The nanobody in this example covered a helical surface of a HEPN domain-containing protein from the Bacteroidota/Chlorobiota group. That surface mixed aromatic and aliphatic side chains with charged and polar ones. Each statement about binding here rests on a prediction, since structures and outcomes alike were computed rather than measured.

Target sequence: MNEQTRMDYIKYRFEKAYESLNDAKLLAQNKRWNSCVNRLYYAAFYSVIALLLTDNYDGLTHDGTRSQFNLKYIKDGKIDKEFGKLYSKLFDWRQKGDYGDLFDFTEEQVSPLINPTEKLLIEIQKRIIISTEE

Starting nanobody: EVQLVESGGGLVQPGGSLRLSCAASGRTFFMYSMGWFRQAPGKGRELVASISAYIGDTYYPDSVEGRFTISRDNAKRMVYLQMNSLRAEDTAVYYCAATLLIGSEDEYDYWGQGTQVTVSS

Predicted complex (target, then binder):
Amino acid sequence: MNEQTRMDYIKYRFEKAYESLNDAKLLAQNKRWNSCVNRLYYAAFYSVIALLLTDNYDGLTHDGTRSQFNLKYIKDGKIDKEFGKLYSKLFDWRQKGDYGDLFDFTEEQVSPLINPTEKLLIEIQKRIIISTEE
Amino acid sequence: EVQLVESGGGLVQPGGSLRLSCAASGRTFFMYSMGWFRQAPGKGRELVASISAYIGDTYYPDSVEGRFTISRDNAKRMVYLQMNSLRAEDTAVYYCAATLLIGSEDEYDYWGQGTQVTVSS
Repeated sequence: MNEQTRMDYIKYRFEKAYESLNDAKLLAQNKRWNSCVNRLYYAAFYSVIALLLTDNYDGLTHDGTRSQFNLKYIKDGKIDKEFGKLYSKLFDWRQKGDYGDLFDFTEEQVSPLINPTEKLLIEIQKRIIISTEE
Repeated sequence: EVQLVESGGGLVQPGGSLRLSCAASGRTFFMYSMGWFRQAPGKGRELVASISAYIGDTYYPDSVEGRFTISRDNAKRMVYLQMNSLRAEDTAVYYCAATLLIGSEDEYDYWGQGTQVTVSS
């Protein structure tokens, strides 16, 4: 994959990440907490996919993405461990919201995740900038 | 880090128009929310237009709404400010600025050198 094509994919994936984050904020304004969690997860997921493209990893599975993010960025401290914990929580809660019809998340559970998810996207942007502007 | 260079300032009569340009460095330009600020002598800087990263949402304060338009071209790494119906009170140094924060109007991390706009008869 040539460098311009990689940058186009990174751009596309981050566009999806920010769309998802904006959707999460709108859903939170309408008190749609299960849907909000879903969009927060996809914001994080798409941003991590974009980051991993800088490492020439183009896998799109949920498990593979989580594994590579933890291995390449969380384990050695390139990205703060609290963001790894956040990603794992969103990963798990997205599954509960998708498959647990009787499980409803509350404002108290979900609202505190919005700002940290935005901060995660910003940290990933900083990492992408480091990797591509050397 | 992104570097920003403004151009297009000058002298214009009241009611006239001017288009400012901001050239940005780097392949990661698309990641930045962009803003235009102005500072008149002896006054603080004020935001006059912003455009978000990715989705391109724009914001304008009441003082310029309907007269100023921000736009961006990610392929050319450019931000523009079209200023119409200019007034004497628009006289200021205009700065292009960038941030990674979504929706933040107040905390821009990267700044150009500025370009002078003077509106006088």

Residues are numbered sequentially along each chain, not by an antibody scheme. Each mutant was made from, and compared with, the parent sequence, meaning the best design up to that point.

## Mutant 1: F30L

The binder's Phe30, in CDR1, lay against target Lys11. Replacing it with leucine was predicted to weaken binding greatly, and the mutant could not be placed reliably on the target. A flat ring probably covered lysine's long hydrocarbon stem better than a smaller, branched side chain could.

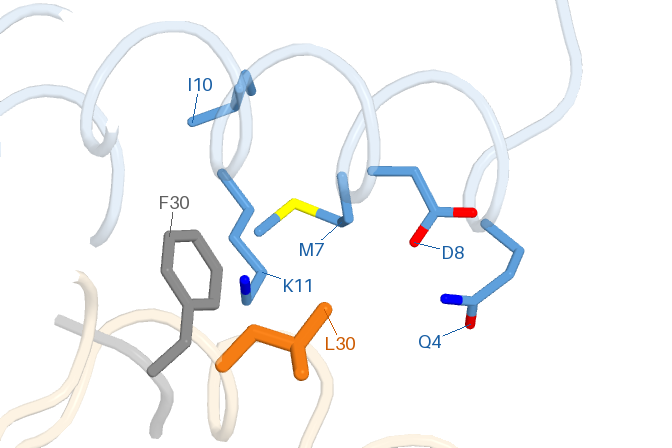
F30L near target Met7 and Lys11, with the old side chain gray, the new one orange and target residues blue. Only one of the repeated predictions is pictured each time, with dashes for its possible hydrogen bonds; the text counts only contacts that most of the models share.

## Mutant 2: Y54T

In CDR2, Tyr54 touched target Phe14, Glu15 and Tyr18 and hydrogen-bonded to Gln125. With threonine there, predicted binding was far weaker, and no dependable complex emerged. Threonine also has a hydroxyl, but was probably too short to span these residues.

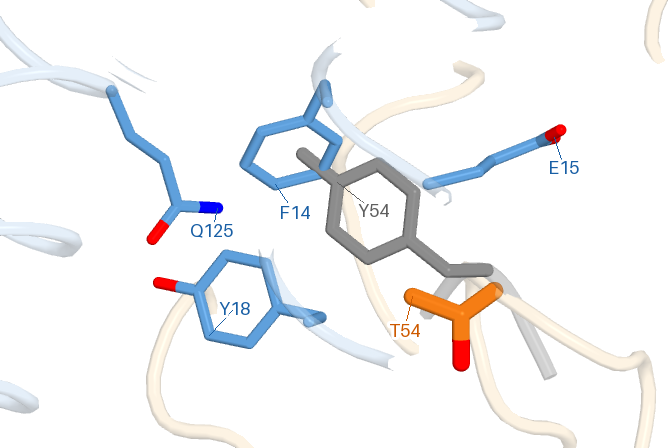
Y54T with target Phe14, Glu15, Tyr18 and Gln125.

## Mutant 3: T28L

Thr28 in CDR1 rested against target Ile129 and Glu133, hydrogen-bonding to the glutamate through both backbone and side chain. Leucine was predicted to weaken binding. Its contacts were uncertain, but the missing hydroxyl was a likely cause, since leucine offers a carboxylate no side-chain partner.

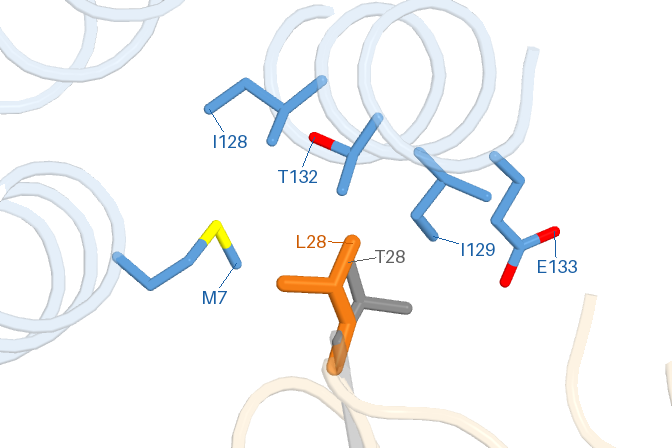
T28L with target Ile129, Thr132 and Glu133.

## Mutant 4: Y32E

Another CDR1 residue, Tyr32, leaned on target Ile129. The change to glutamate made predicted binding much weaker and left the binding mode unresolved. A charge beside isoleucine was presumably a poor substitute for an aromatic face.

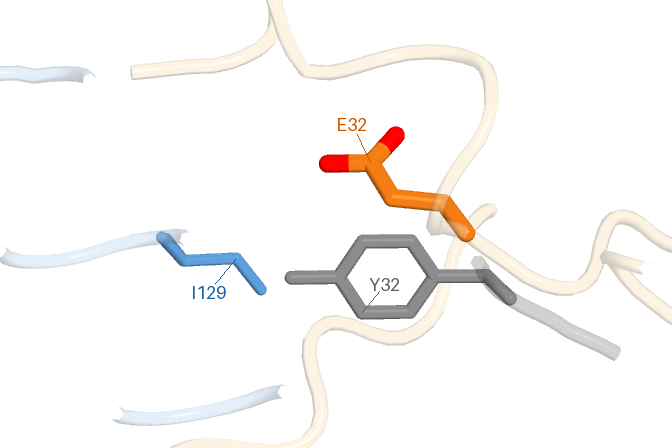
Y32E beside target Ile129.

## Mutant 5: Y32R

Here arginine replaced the same tyrosine next to target Ile129. This was predicted to weaken binding sharply, again without a trustworthy placement. Since both charges fared badly, the sign of the charge seemed not to be the issue.

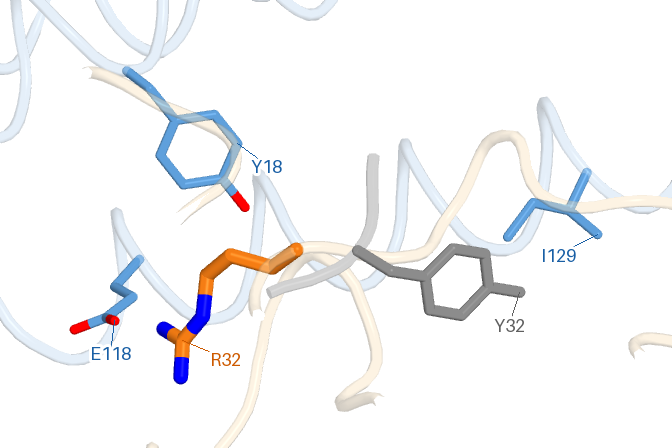
Y32R laid onto the parent's pose, with target Tyr18, Glu118 and Ile129.

## Mutant 6: Y32S

Serine, small and neutral, next took the place of the ring that touched target Ile129. Predicted binding was far weaker, and the complex remained uncertain. All three substitutions removed the aromatic ring, which suggested that it mattered for covering Ile129 or supporting the loop.

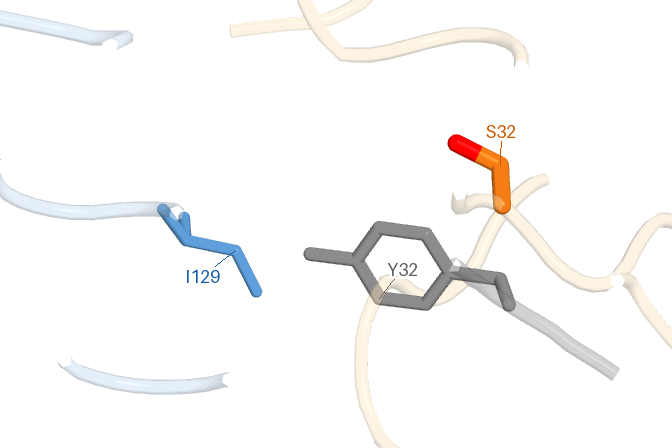
Y32S beside target Ile129.

## Mutant 7: G26Y

Gly26 in CDR1 only grazed target Glu133. Tyrosine at this position was predicted to strengthen binding, and the mutant became the parent sequence. Tyr26 still only grazed Glu133, while the binder's Leu100 lost its contact with target Lys126, so the contacts did not explain the gain.

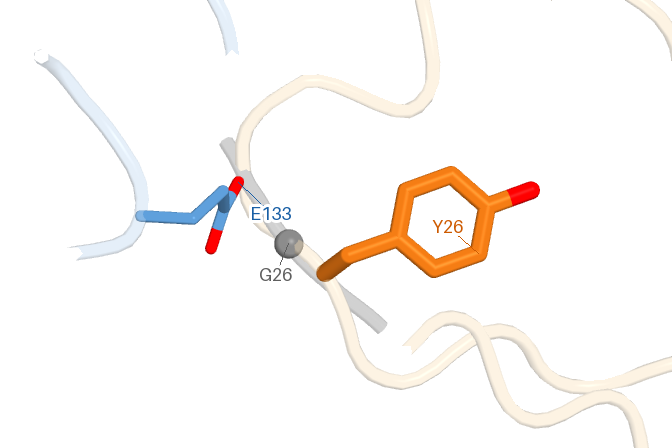
G26Y beside target Glu133.

## Mutant 8: I102F

Ile102 in CDR3 touched target Tyr18. With phenylalanine, predicted binding was stronger, and the mutation was carried forward. The ring kept the Tyr18 contact and also reached target Glu118, so its broader surface probably filled this part of the site better.

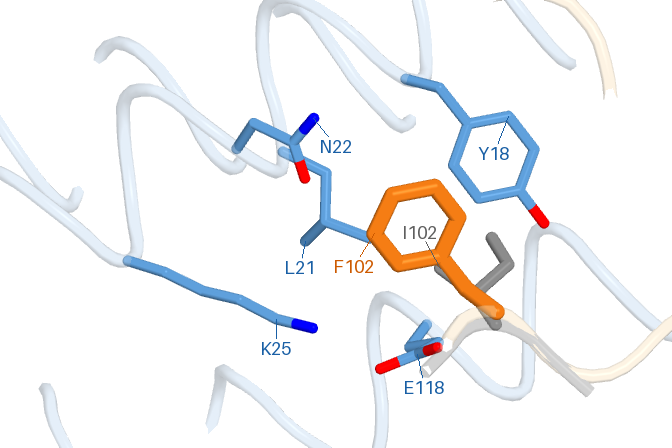
I102F with target Tyr18, Leu21 and Glu118.

## Mutant 9: I55D

The binder's Ile55, in CDR2, also sat against target Tyr18. Aspartate was predicted to weaken binding substantially, and the parent sequence stayed unchanged.

Asp55 made no lasting contact. Its neighbor Tyr54 lost target Phe14 and Gln125, including the hydrogen bond, and touched Glu19 instead. The binder's Met31 and Leu100 gained contacts with Gln125, apparently too little to compensate. Losing the nonpolar contact may have let CDR2 slip in this background.

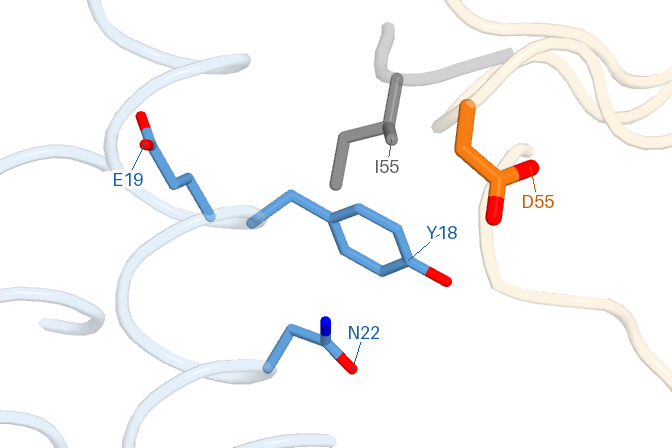
I55D with target Tyr18, Glu19 and Asn22.

## Mutant 10: S52T, I55D and L101S

This mutant combined S52T and I55D in CDR2 with L101S in CDR3. Ser52 had no steady contact, Ile55 touched target Tyr18, and Leu101 by now only brushed target Ile122. Together the mutations were predicted to strengthen binding, and all three entered the parent sequence.

Asp55 now both touched and hydrogen-bonded to Tyr18, whereas Thr52 and Ser101 engaged the target no more than their predecessors had. The binder's Leu100 gained contact and a backbone hydrogen bond with target Gln125, and Phe102 reached target Leu21. Arg27 and Thr28 lost touch with target Thr132, and Tyr54 no longer pressed against Gln125, though it kept its hydrogen bond.

Because I55D alone had done so poorly, one or both companion mutations probably adjusted the loops to accommodate it. No single mutation could be credited.

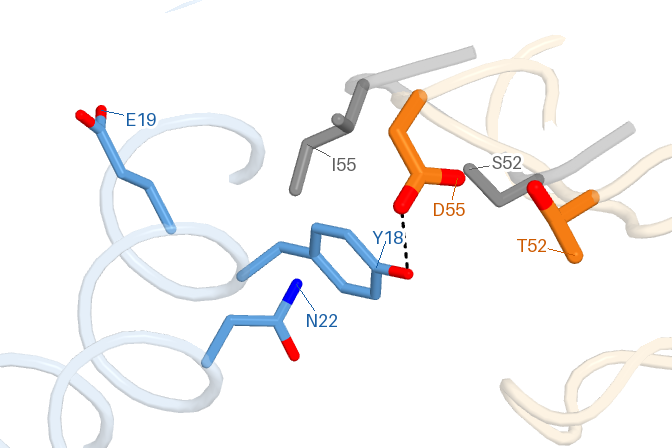
I55D and S52T with target Tyr18, Glu19 and Asn22.

## Mutant 11: F30N

Phe30, still against target Lys11, was changed to asparagine. Predicted binding became much weaker, with no reliable arrangement of the two chains. Neither a polar amide nor the earlier leucine had replaced the ring, pointing to a need for its size and flat shape.

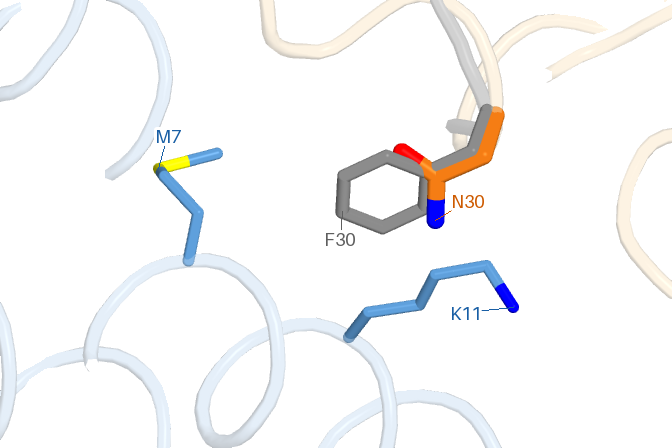
F30N laid onto the parent's pose, with target Met7 and Lys11.

## Mutant 12: T28I

Isoleucine replaced Thr28, which still touched target Ile129 and hydrogen-bonded to Glu133. The mutation was predicted to weaken binding severely and gave no credible placement. Isoleucine retains threonine's branching but, like leucine, is bulkier and lacks the hydroxyl, so branching alone seemed insufficient.

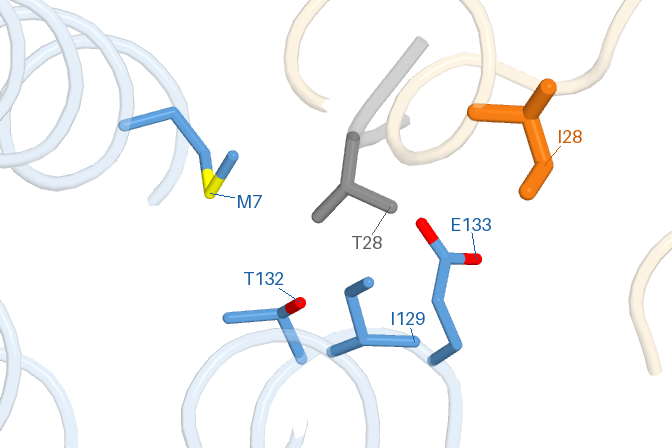
T28I laid onto the parent's pose, with target Ile129, Thr132 and Glu133.

## Mutant 13: Y26G

Tyr26, in marginal contact with target Glu133, was returned to glycine. Predicted binding was stronger, and this became the parent sequence. The contact stayed marginal and offered no explanation. Opposite mutations had now each been favored, perhaps because the background had changed or because the predictions varied, so neither residue was clearly preferable in general.

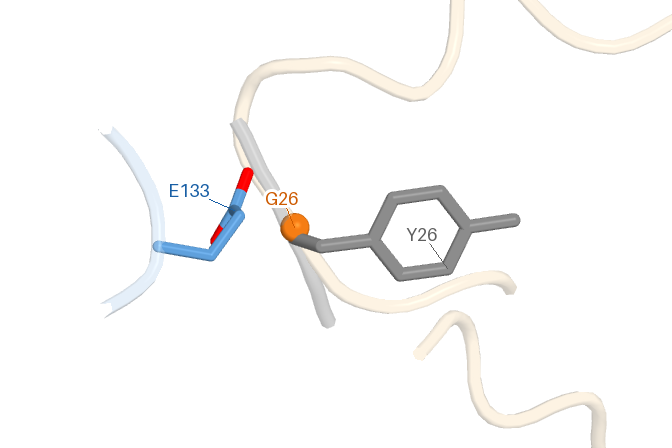
Y26G beside target Glu133.

## Mutant 14: Y54S

Serine replaced Tyr54, which continued to contact target Phe14, Glu15, Tyr18 and Gln125. A large weakening of binding was predicted, and the mutant's position was uncertain. As with threonine, a hydroxyl without the ring probably could neither cover the patch nor reach Gln125.

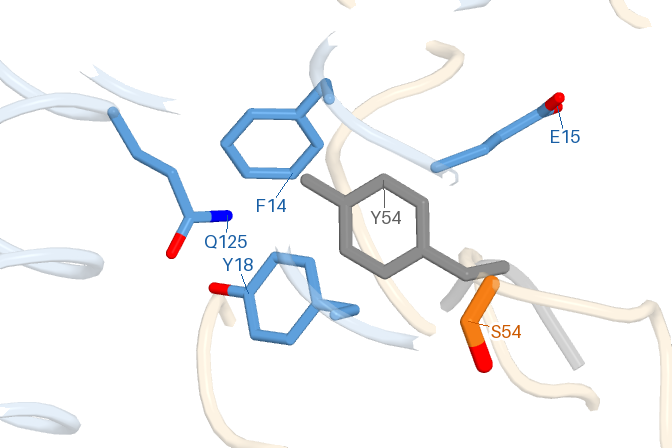
Y54S with target Phe14, Glu15, Tyr18 and Gln125.

## Mutant 15: T28M, M31H and Y54L

These mutations altered CDR1 and CDR2 together. Thr28 had engaged target Ile129 and Glu133; Met31 had nestled among Phe14, Gln125, Ile128 and Ile129; and Tyr54 had bridged Phe14, Glu15, Tyr18 and Gln125. Predicted binding was far weaker, and no convincing complex formed. Two hydrogen-bonding hydroxyls were gone and a polar ring had replaced methionine in a largely nonpolar spot. Any of these changes could have contributed.

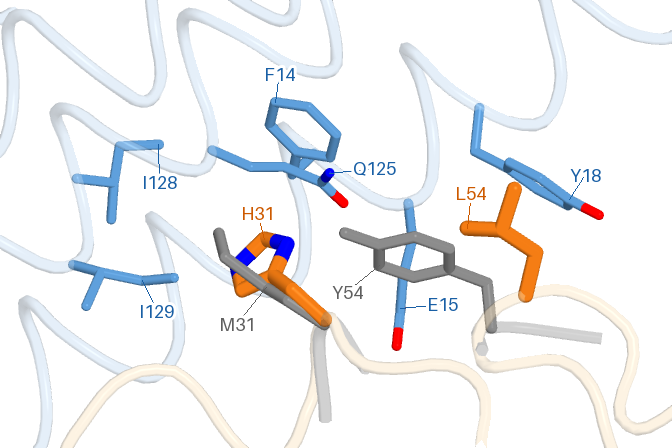
M31H and Y54L laid onto the parent's pose, with target Phe14, Tyr18, Gln125 and Ile129.

## Mutant 16: R27K, T28S and F102I

In CDR1, Arg27 formed a salt bridge with target Glu3 and a backbone hydrogen bond to Glu133, while Thr28 engaged Ile129 and Glu133. In CDR3, Phe102 now touched target Tyr18, Leu21, Glu118, Leu121, Ile122 and Gln125. Changing them to lysine, serine and isoleucine, respectively, was predicted to weaken binding greatly.

Lys27 kept the salt bridge and backbone bond but lay less closely against Glu3. Ser28 preserved threonine's interactions and added a hydrogen bond to target Thr132. Ile102 retained only the Tyr18 contact, plus a new backbone hydrogen bond to Glu118. The binder's Met31 lost target Ile129 and gained a backbone bond to Gln125, while Leu100 lost its own. Removing the phenylalanine ring was a plausible cause, consistent with mutant 8, though this combination did not isolate it.

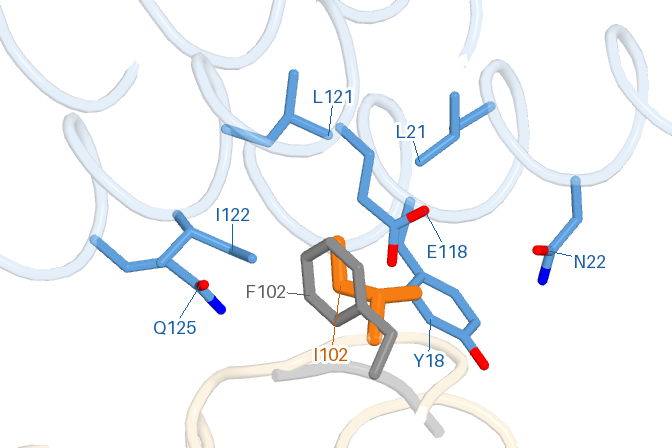
F102I with target Tyr18, Leu21, Glu118, Leu121, Ile122 and Gln125.

## The resulting design

Mutant 13 was the best overall, differing from the start by S52T, I55D, L101S and I102F. Its predicted binding was far stronger than the starting nanobody's, and its interface was modelled with confidence.

Final nanobody: EVQLVESGGGLVQPGGSLRLSCAASGRTFFMYSMGWFRQAPGKGRELVASITAYDGDTYYPDSVEGRFTISRDNAKRMVYLQMNSLRAEDTAVYYCAATLSFGSEDEYDYWGQGTQVTVSS

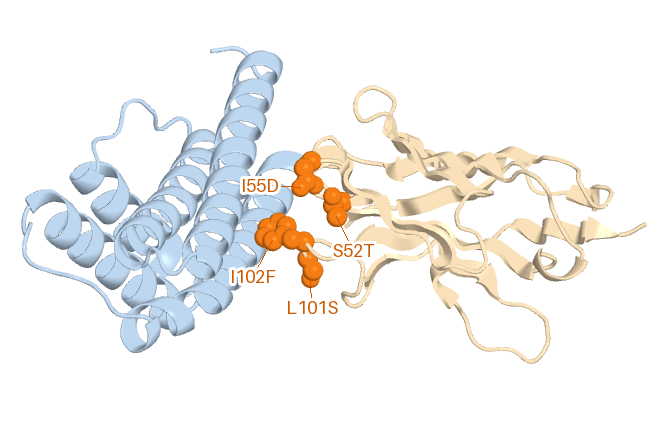
The whole final complex, with the target pale blue, the binder pale orange and side chains that differ from the start as orange spheres.

## What the predictions favored

The predictions favored aromatic binder residues at four positions: Phe30 against target Lys11, Tyr32 against Ile129, Tyr54 across Phe14, Glu15 and Tyr18 with a hydrogen bond to Gln125, and Phe102 between Tyr18 and the helix bearing Ile122. Position 28 appeared to need a small hydroxyl-bearing residue facing target Glu133. The binder's Arg27 supplied a positive charge for target Glu3, and Met31 and Leu100 supplied nonpolar cover around target Gln125 and Ile129, although none of the three was tested alone.

Asp55 was favored only in the company of Thr52 and Ser101, and position 26 showed no consistent preference. The changes to avoid were trading the four rings for aliphatic, small polar or charged side chains, putting a bulky nonpolar residue at position 28, and introducing Asp55 by itself.